Student: What is the target, and where does the binder sit?

Tutor: It is the [ribosomal protein bS18]-alanine N-acetyltransferase from Bacillota. An 81-residue minibinder lies across a site made of strands, loops and part of a helix. All structures and binding outcomes here are computed predictions, not measurements.

Student: Here is the target sequence: MQMEDIPFICEIEQEAFTTPWTKGAFENELTNNQFAHYMIMDSGGEVAGYGGMWLIMEEAHVTNIAVRDSFRGRKLGERLMRELMKTAAFLGAIRMTLEVRASNYVAQNLYEKVGFRSVGVRRGYYTDNREDAVIMWADLPKRRKDSLGD

And the starting binder: MEVITINVKNYRELGEVIERVKQLRREARRLARRRGVPLEFSIDLPVEPDEETGGLISTLVFDFLFPSSGFLLRIEIYLRN

Predicted starting complex, target first:
């Protein structure tokens, strides 16, 4: 993800979330946050989606993941999630976690498909409507001895 | 329960604190192994934007729990950029 991607990411945020991240929040993440890793999904020269995470020690904590509405139904969410998990494992994470709205069955089913399991609930987590968050975890494949070898 | 509160001003200071927590975890794991008791270590990163400041995350929590005794050390880090 580059600074020039941010306007398109903000459009997707407005579509996908009731409490979207601001342009300033993304700019700060790209410029100053050494823990953050963001990626975009490009389809036909258009930004179709994005995902971000923080790597802390051996854990990846998903911060955002969204697919533009016009690209839904093309398994792009699954692809994006698998690429985040692959990147996290490459960078040394052994497990990944996320929070998702209790009512978002589509996303929860996607996360289960890629290896996440529900482990708990945070009541009243989302500030817009006090919806509960489902807490999910996935084990990541351990990094093998490869060309990065150290 | 013991709670340590740390305020950091930026991601560099946050990184310094995280490195100290890593060292503490290594020491706690050595202690747990020496005593033959379990240690549970956890990281909590509540992801909720602060729309007023544009900051994404303001809190990071590390817990060290010794379940056999019930002792809990919590390190709460607040990012105030």
């Amino acid at each position: 993800m580059q600074m020039e991607d941010i306007p398109f990411i903000c459009e997707i945020e407005q579509e996908a979330f009731t409490t979207p991240w601001t342009k300033g929040a993304f700019e700060n993440e790209l410029t100053n946050n050494q823990f953050a890793h963001y990626m975009i999904m490009d389809s036909g020269g258009e930004v179709a989606g994005y995902g971000g995470m923080w790597l802390i020690m051996e854990e990846a904590h998903v911060t955002n993941i969204a697919v533009r509405d016009s690209f839904r139904g093309r398994k792009l969410g699954e692809r994006l999630m698998r690429e985040l998990m692959k990147t996290a494992a490459f960078l040394g994470a052994i497990r990944m976690t996320l929070e998702v709205r209790a009512s978002n069955y589509v996303a929860q089913n996607l996360y289960e498909k890629v290896g996440f399991r529900s482990v708990g609930v945070r009541r009243g987590y989302y500030t817009d409507n006090r919806e509960d968050a489902v807490i999910m975890w996935a084990d990541l494949p351990k990094r093998r001895k490869d060309s990065l070898g150290d | 329960m013991e709670v340590i509160t740390i305020n950091v001003k930026n991601y560099r200071e946050l990184g310094e604190v995280i490195e100290r927590v890593k060292q503490l975890r290594r020491e706690a794991r050595r202690l747990a192994r020496r005593r033959g008791v379990p240690l549970e270590f956890s990281i909590d990163l509540p992801v909720e934007p602060d729309e007023e400041t544009g900051g994404l995350i303001s809190t990071l929590v590390f817990d060290f729990l010794f379940p056999s005794s019930g002792f809990l050390l919590r390190i709460e880090i607040y990012l105030r950029n």

Call the best design so far the template. True or false: with p.Tyr11Met/p.Lys22Met, the binder is predicted to bind less well than the template.

Tutor: True, far less well, with no reliable pose. In the binder's first helix, Tyr11 rests against target Asn32, Asn33 and Trp54 and makes a backbone hydrogen bond with Gln34, while Lys22 touches target Met57. Losing the aromatic ring may matter, but either replacement could be responsible.

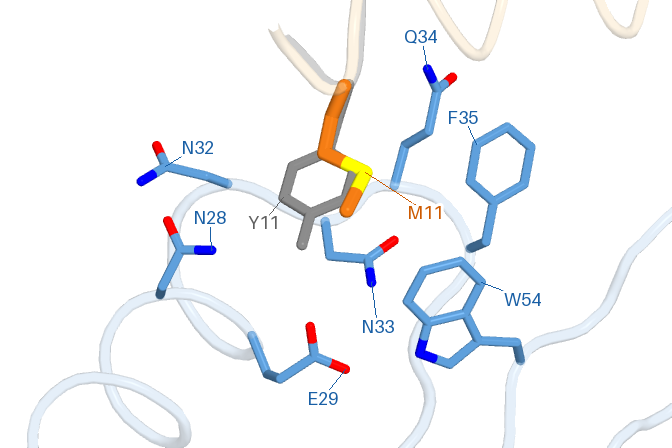
The p.Tyr11Met replacement near target Asn32, Asn33, Gln34 and Trp54, with the old side chain gray, the new one orange and target residues blue. Throughout, dashed lines are the polar contacts of just the one model drawn; the description keeps to bonds found in a majority of the models.

Student: If p.Asp44His were the only difference from the template, would predicted binding remain the same?

Tutor: No, it would increase. Asp44, on the binder's second strand, forms a salt bridge with target Arg122 but sits near the like-charged Glu99. Histidine hydrogen-bonds to both and lies against target Tyr125, plausibly relieving repulsion. This variant becomes the template.

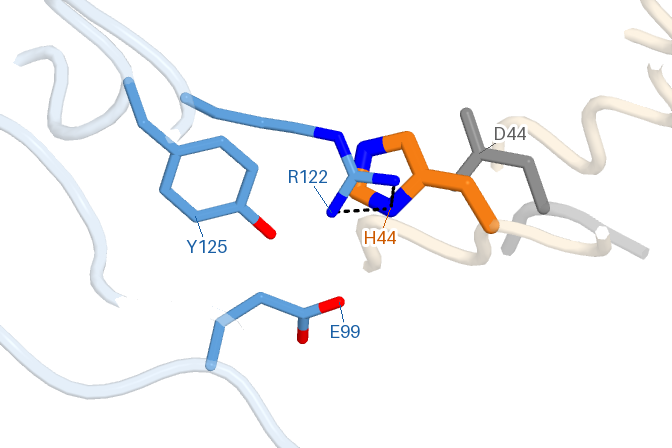
The p.Asp44His replacement with target Glu99, Arg122 and Tyr125.

Student: Might you tell me whether p.Leu14Trp/p.Leu45Glu makes a weaker predicted binder?

Tutor: Yes, much weaker, with no dependable placement. Binder Leu14 meets target Phe35 and Trp54, and Leu45 meets target Trp54 and His61. Tryptophan may crowd this aromatic patch, and glutamate may bury a charge there.

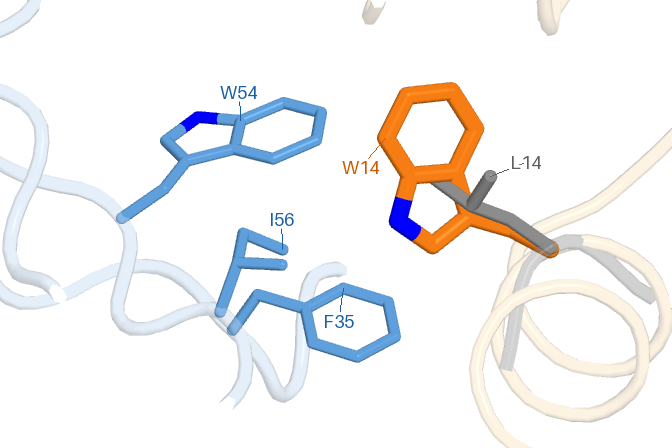
The p.Leu14Trp replacement overlaid on the earlier pose, with target Phe35, Trp54 and Ile56.

Student: True or false: p.Leu14Asp/p.Gly15Ile lowers predicted binding.

Tutor: True, sharply, and the pose becomes uncertain. Aspartate is a poor substitute for leucine against the target's aromatic rings. Binder Gly15 only grazes target Phe35, but isoleucine adds bulk there, so both replacements are suspects.

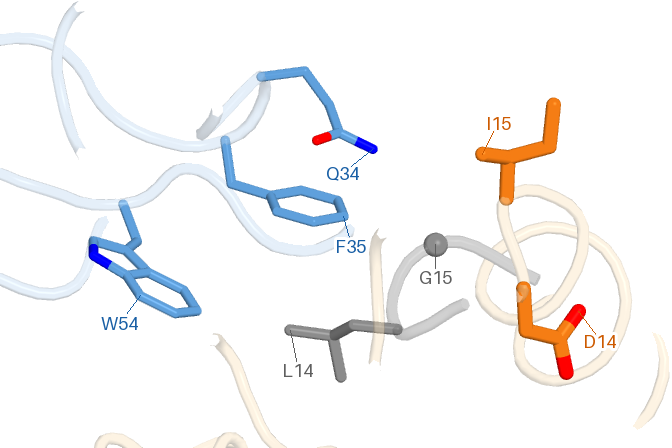
The p.Leu14Asp/p.Gly15Ile replacements overlaid on the earlier pose, with target Gln34, Phe35 and Trp54.

Student: With p.Leu14Arg/p.Lys22Ala as the only difference, would modelled binding hold steady?

Tutor: No, it would fall greatly, again without a trustworthy pose. Arginine probably fits poorly against target Phe35 and Trp54, while alanine removes most of the side chain that reaches target Met57.

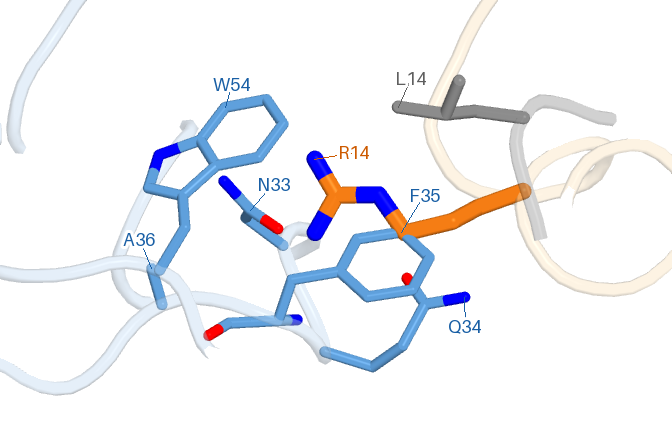
The p.Leu14Arg replacement overlaid on the earlier pose, with target Phe35 and Trp54.

Student: I wonder whether p.Leu31Glu/p.Asn81Gln weakens predicted binding.

Tutor: It strengthens it, in fact, and both replacements enter the template. Binder position 31, in the helix, has no consistent target contact before or after, and the terminal residue 81 only brushes target Asn28 either way. The contacts don't explain this gain.

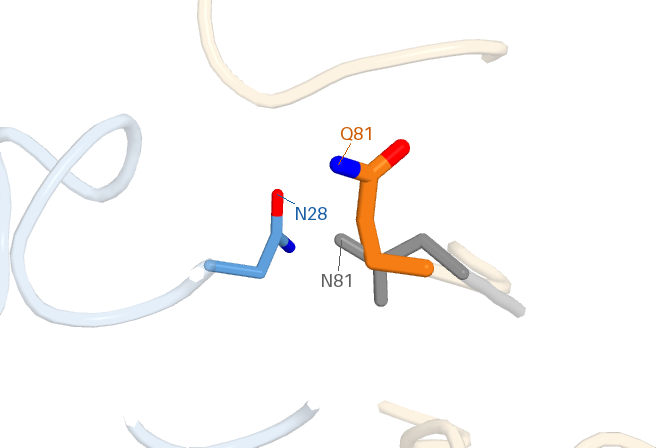
The p.Asn81Gln replacement with target Asn28.

Student: True or false: with p.Pro46Asp, the binder is expected to fall behind the template.

Tutor: False; it is predicted to bind better and becomes the template. On the second strand, Pro46 simply leans on target Tyr125, whereas aspartate hydrogen-bonds to it. Binder Leu45 also gains contact with target Ile56. The polar partner, or a strand freed from proline's constraint, may account for the gain.

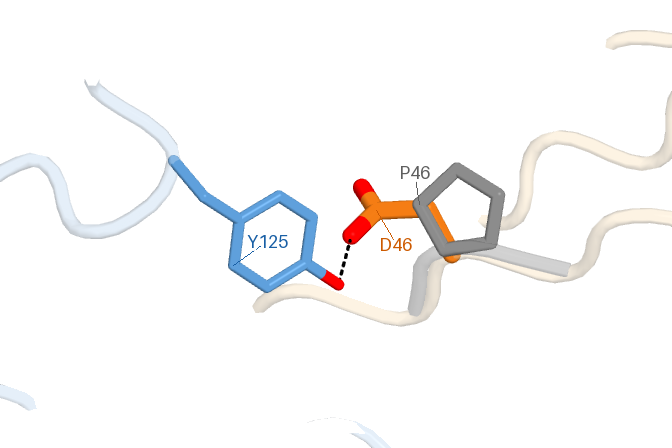
The p.Pro46Asp replacement with target Tyr125.

Student: If p.His44Asp were the only difference, would predicted binding remain the same?

Tutor: Yes, about the same, so the template keeps histidine. Its hydrogen bond and packing with target Arg122 give way to a salt bridge, again with repulsion near target Glu99. Histidine's earlier advantage therefore seems to depend on the surrounding sequence.

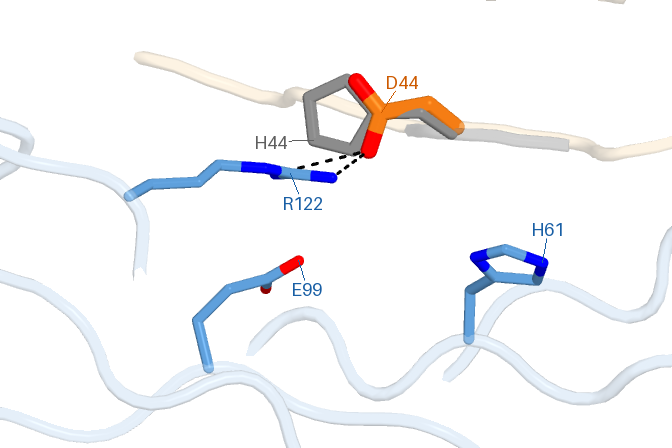
The p.His44Asp replacement with target His61, Glu99 and Arg122.

Student: Could you tell me whether p.Ile43Tyr gives a weaker binder in the model?

Tutor: Yes, far weaker. Ile43, on the second strand, nestles among target Ile56, Met57, Glu59 and His61. Tyrosine adds a hydrogen bond to the Ile56 backbone but stops packing against Met57 and His61, and binder Leu45 and Phe62 lose contact with Ile56. The new bond apparently cannot repay the disturbed fit.

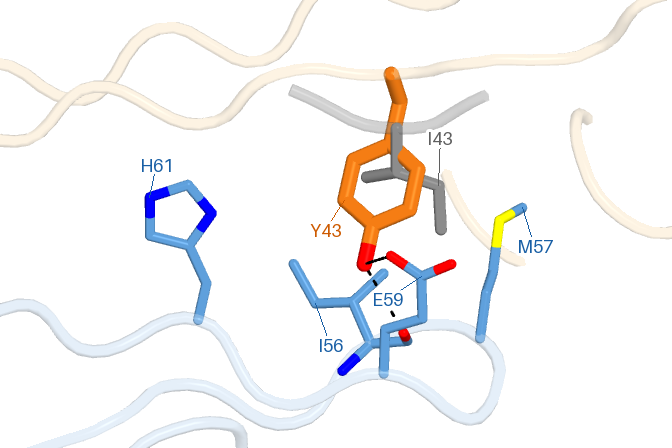
The p.Ile43Tyr replacement with target Ile56, Met57, Glu59 and His61.

Student: True or false: p.Val21Glu/p.Leu60Ala reduces predicted binding.

Tutor: True, greatly. The helix's Val21 sits against target Met57, which glutamate hardly reaches. Leu60, on the third strand, covers target Ile56, and alanine loses that contact. Both remove hydrophobic packing, though their shares cannot be separated.

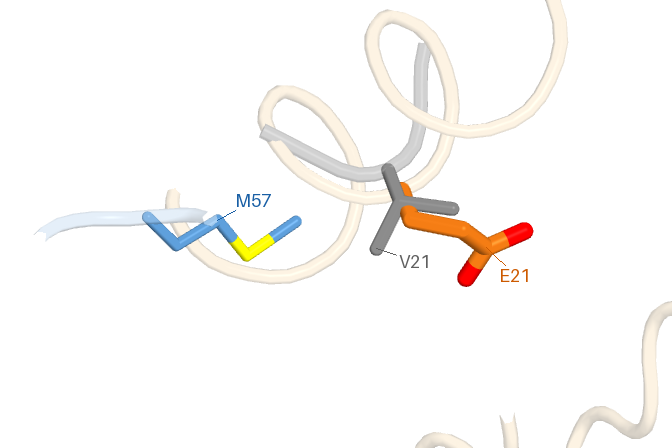
The p.Val21Glu replacement with target Met57.

Student: With p.Arg12Gln alone, would computed binding stay the same?

Tutor: Yes, roughly, and the template stands. Either residue at this helix position only skims target Gln34, so the positive charge seems dispensable.

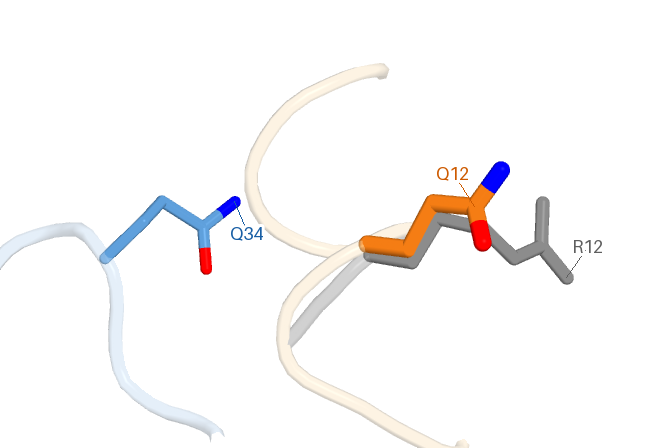
The p.Arg12Gln replacement with target Gln34.

Student: I was wondering whether p.Ile18Leu makes a weaker predicted binder.

Tutor: Not weaker, just about equivalent, so isoleucine stays. Leucine keeps the helix's contact with target Phe35 and adds Ile56, while binder Phe62 loses target Met57. These shifts may offset each other.

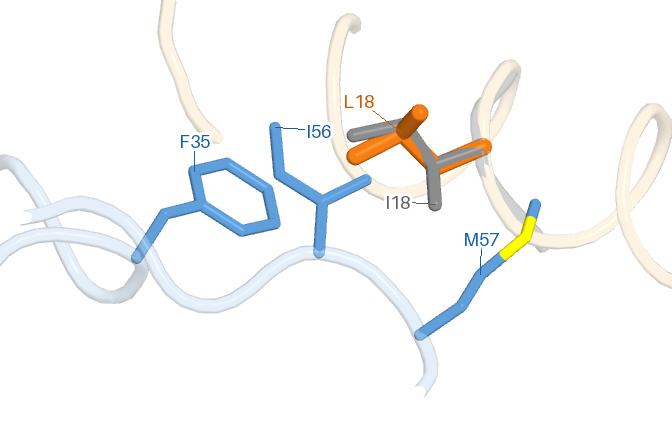
The p.Ile18Leu replacement with target Phe35, Ile56 and Met57.

Student: True or false: p.Glu51Lys leaves predicted binding below the template's.

Tutor: False; it is about level, and the template is unchanged. Both side chains at this binder loop position rest on target Thr19, a contact that appears indifferent to the sign of the charge.

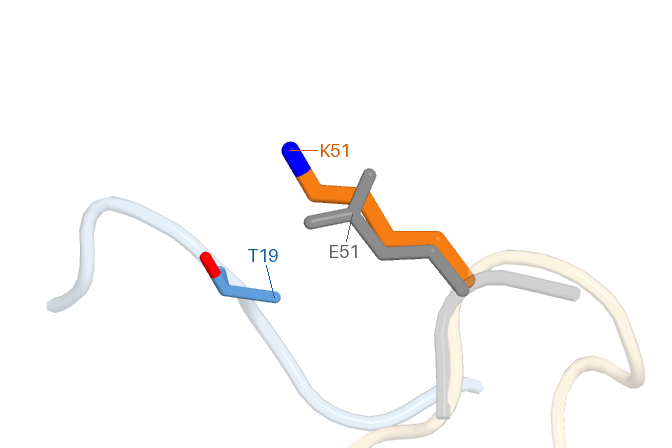
The p.Glu51Lys replacement with target Thr19.

Student: If p.Asp46Pro/p.Leu56Asn were the only difference, would predicted binding be preserved?

Tutor: No, it would drop steeply. Proline gives up aspartate's hydrogen bond to target Tyr125, undoing an earlier gain. On the third strand, asparagine loses leucine's contacts with target Trp21, Ala25 and Glu29. Binder His44, Leu45 and Val47 also lose some packing, and both replacements may contribute.

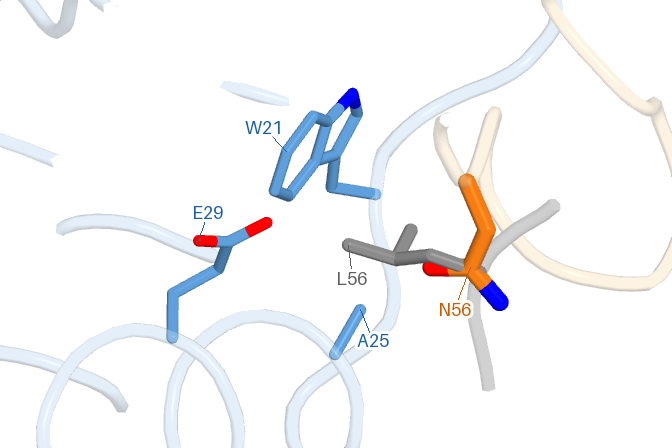
The p.Leu56Asn replacement with target Trp21, Ala25 and Glu29.

Student: Might p.Gly54Tyr/p.Leu60Phe make a weaker binder in the predictions?

Tutor: Yes, much weaker. On the third strand, tyrosine keeps glycine's backbone hydrogen bond with target Thr22 and adds packing there, while phenylalanine reaches target Trp54 as well as Ile56. Yet binder Leu14, Leu45 and Glu51 lose their contacts with target Trp54, Ile56 and Thr19, respectively. The added bulk may displace its neighbors.

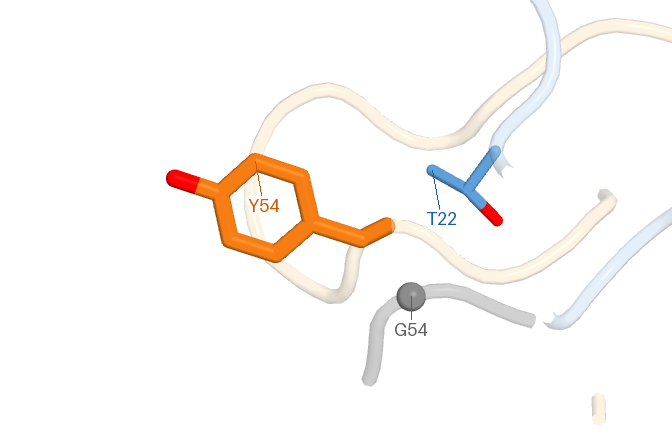
The p.Gly54Tyr replacement with target Thr22.

Student: True or false: with p.Leu14Ile/p.Phe62Arg, modelled binding no longer matches the template's.

Tutor: True, it is far lower, with no convincing pose. The third strand's Phe62 lies against target Ile56 and Met57, a greasy surface unlikely to welcome arginine. Isoleucine keeps binder position 14 hydrophobic, but its different branching could also hurt.

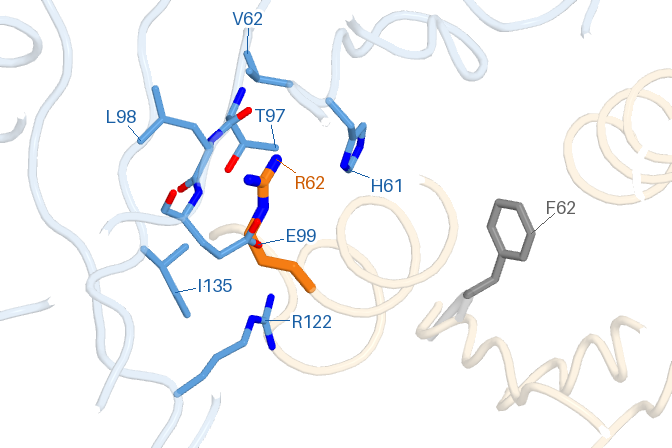
The p.Phe62Arg replacement overlaid on the earlier pose, with target His61, Glu99 and Arg122.

Student: With p.His44Pro/p.Glu51Pro as the only difference, would predicted binding stay level?

Tutor: No, it would decrease. Pro44 loses histidine's hydrogen bond and scarcely meets target Arg122, while Pro51 slips off target Thr19. Binder Leu45 also loses target Ile56. Proline's rigid backbone may distort the strand or the loop.

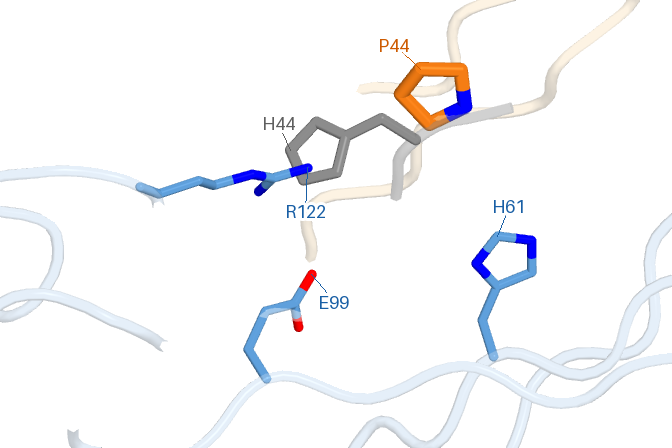
The p.His44Pro replacement with target His61, Glu99 and Arg122.

Student: Which design is best overall?

Tutor: The template carrying p.Leu31Glu/p.Asp44His/p.Pro46Asp/p.Asn81Gln. It is predicted to bind far better than the starting design, with a confidently modelled interface.

Its sequence is: MEVITINVKNYRELGEVIERVKQLRREARREARRRGVPLEFSIHLDVEPDEETGGLISTLVFDFLFPSSGFLLRIEIYLRQ

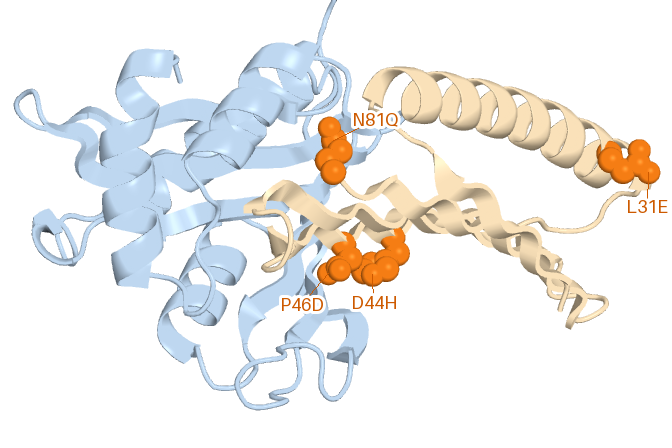
The final complex, with the target pale blue, the binder pale orange and side chains differing from the start shown as orange spheres.

Student: So what does this target want from a binder?

Tutor: The predictions favor closely fitted hydrophobic side chains over target Phe35, Trp54, Ile56 and Met57. Binder Tyr11, Leu14, Val21, Ile43, Leu45, Leu60 and Phe62 carry that surface, with isoleucine or leucine at 18, while Leu56 covers target Trp21. Of these, only positions 18 and 43 are varied alone, so the other preferences are less certain.

Beside that core, they favor polar partners: aspartate at binder position 46 for target Tyr125, and histidine at 44 for target Arg122, although aspartate does about as well there in the final sequence. Binder positions 12 and 51 tolerate the charge changes tried. The predictions argue against charges in the hydrophobic patch, shrinking its side chains, proline at binder positions 44 and 46, and larger rings that gain a contact at their neighbors' expense.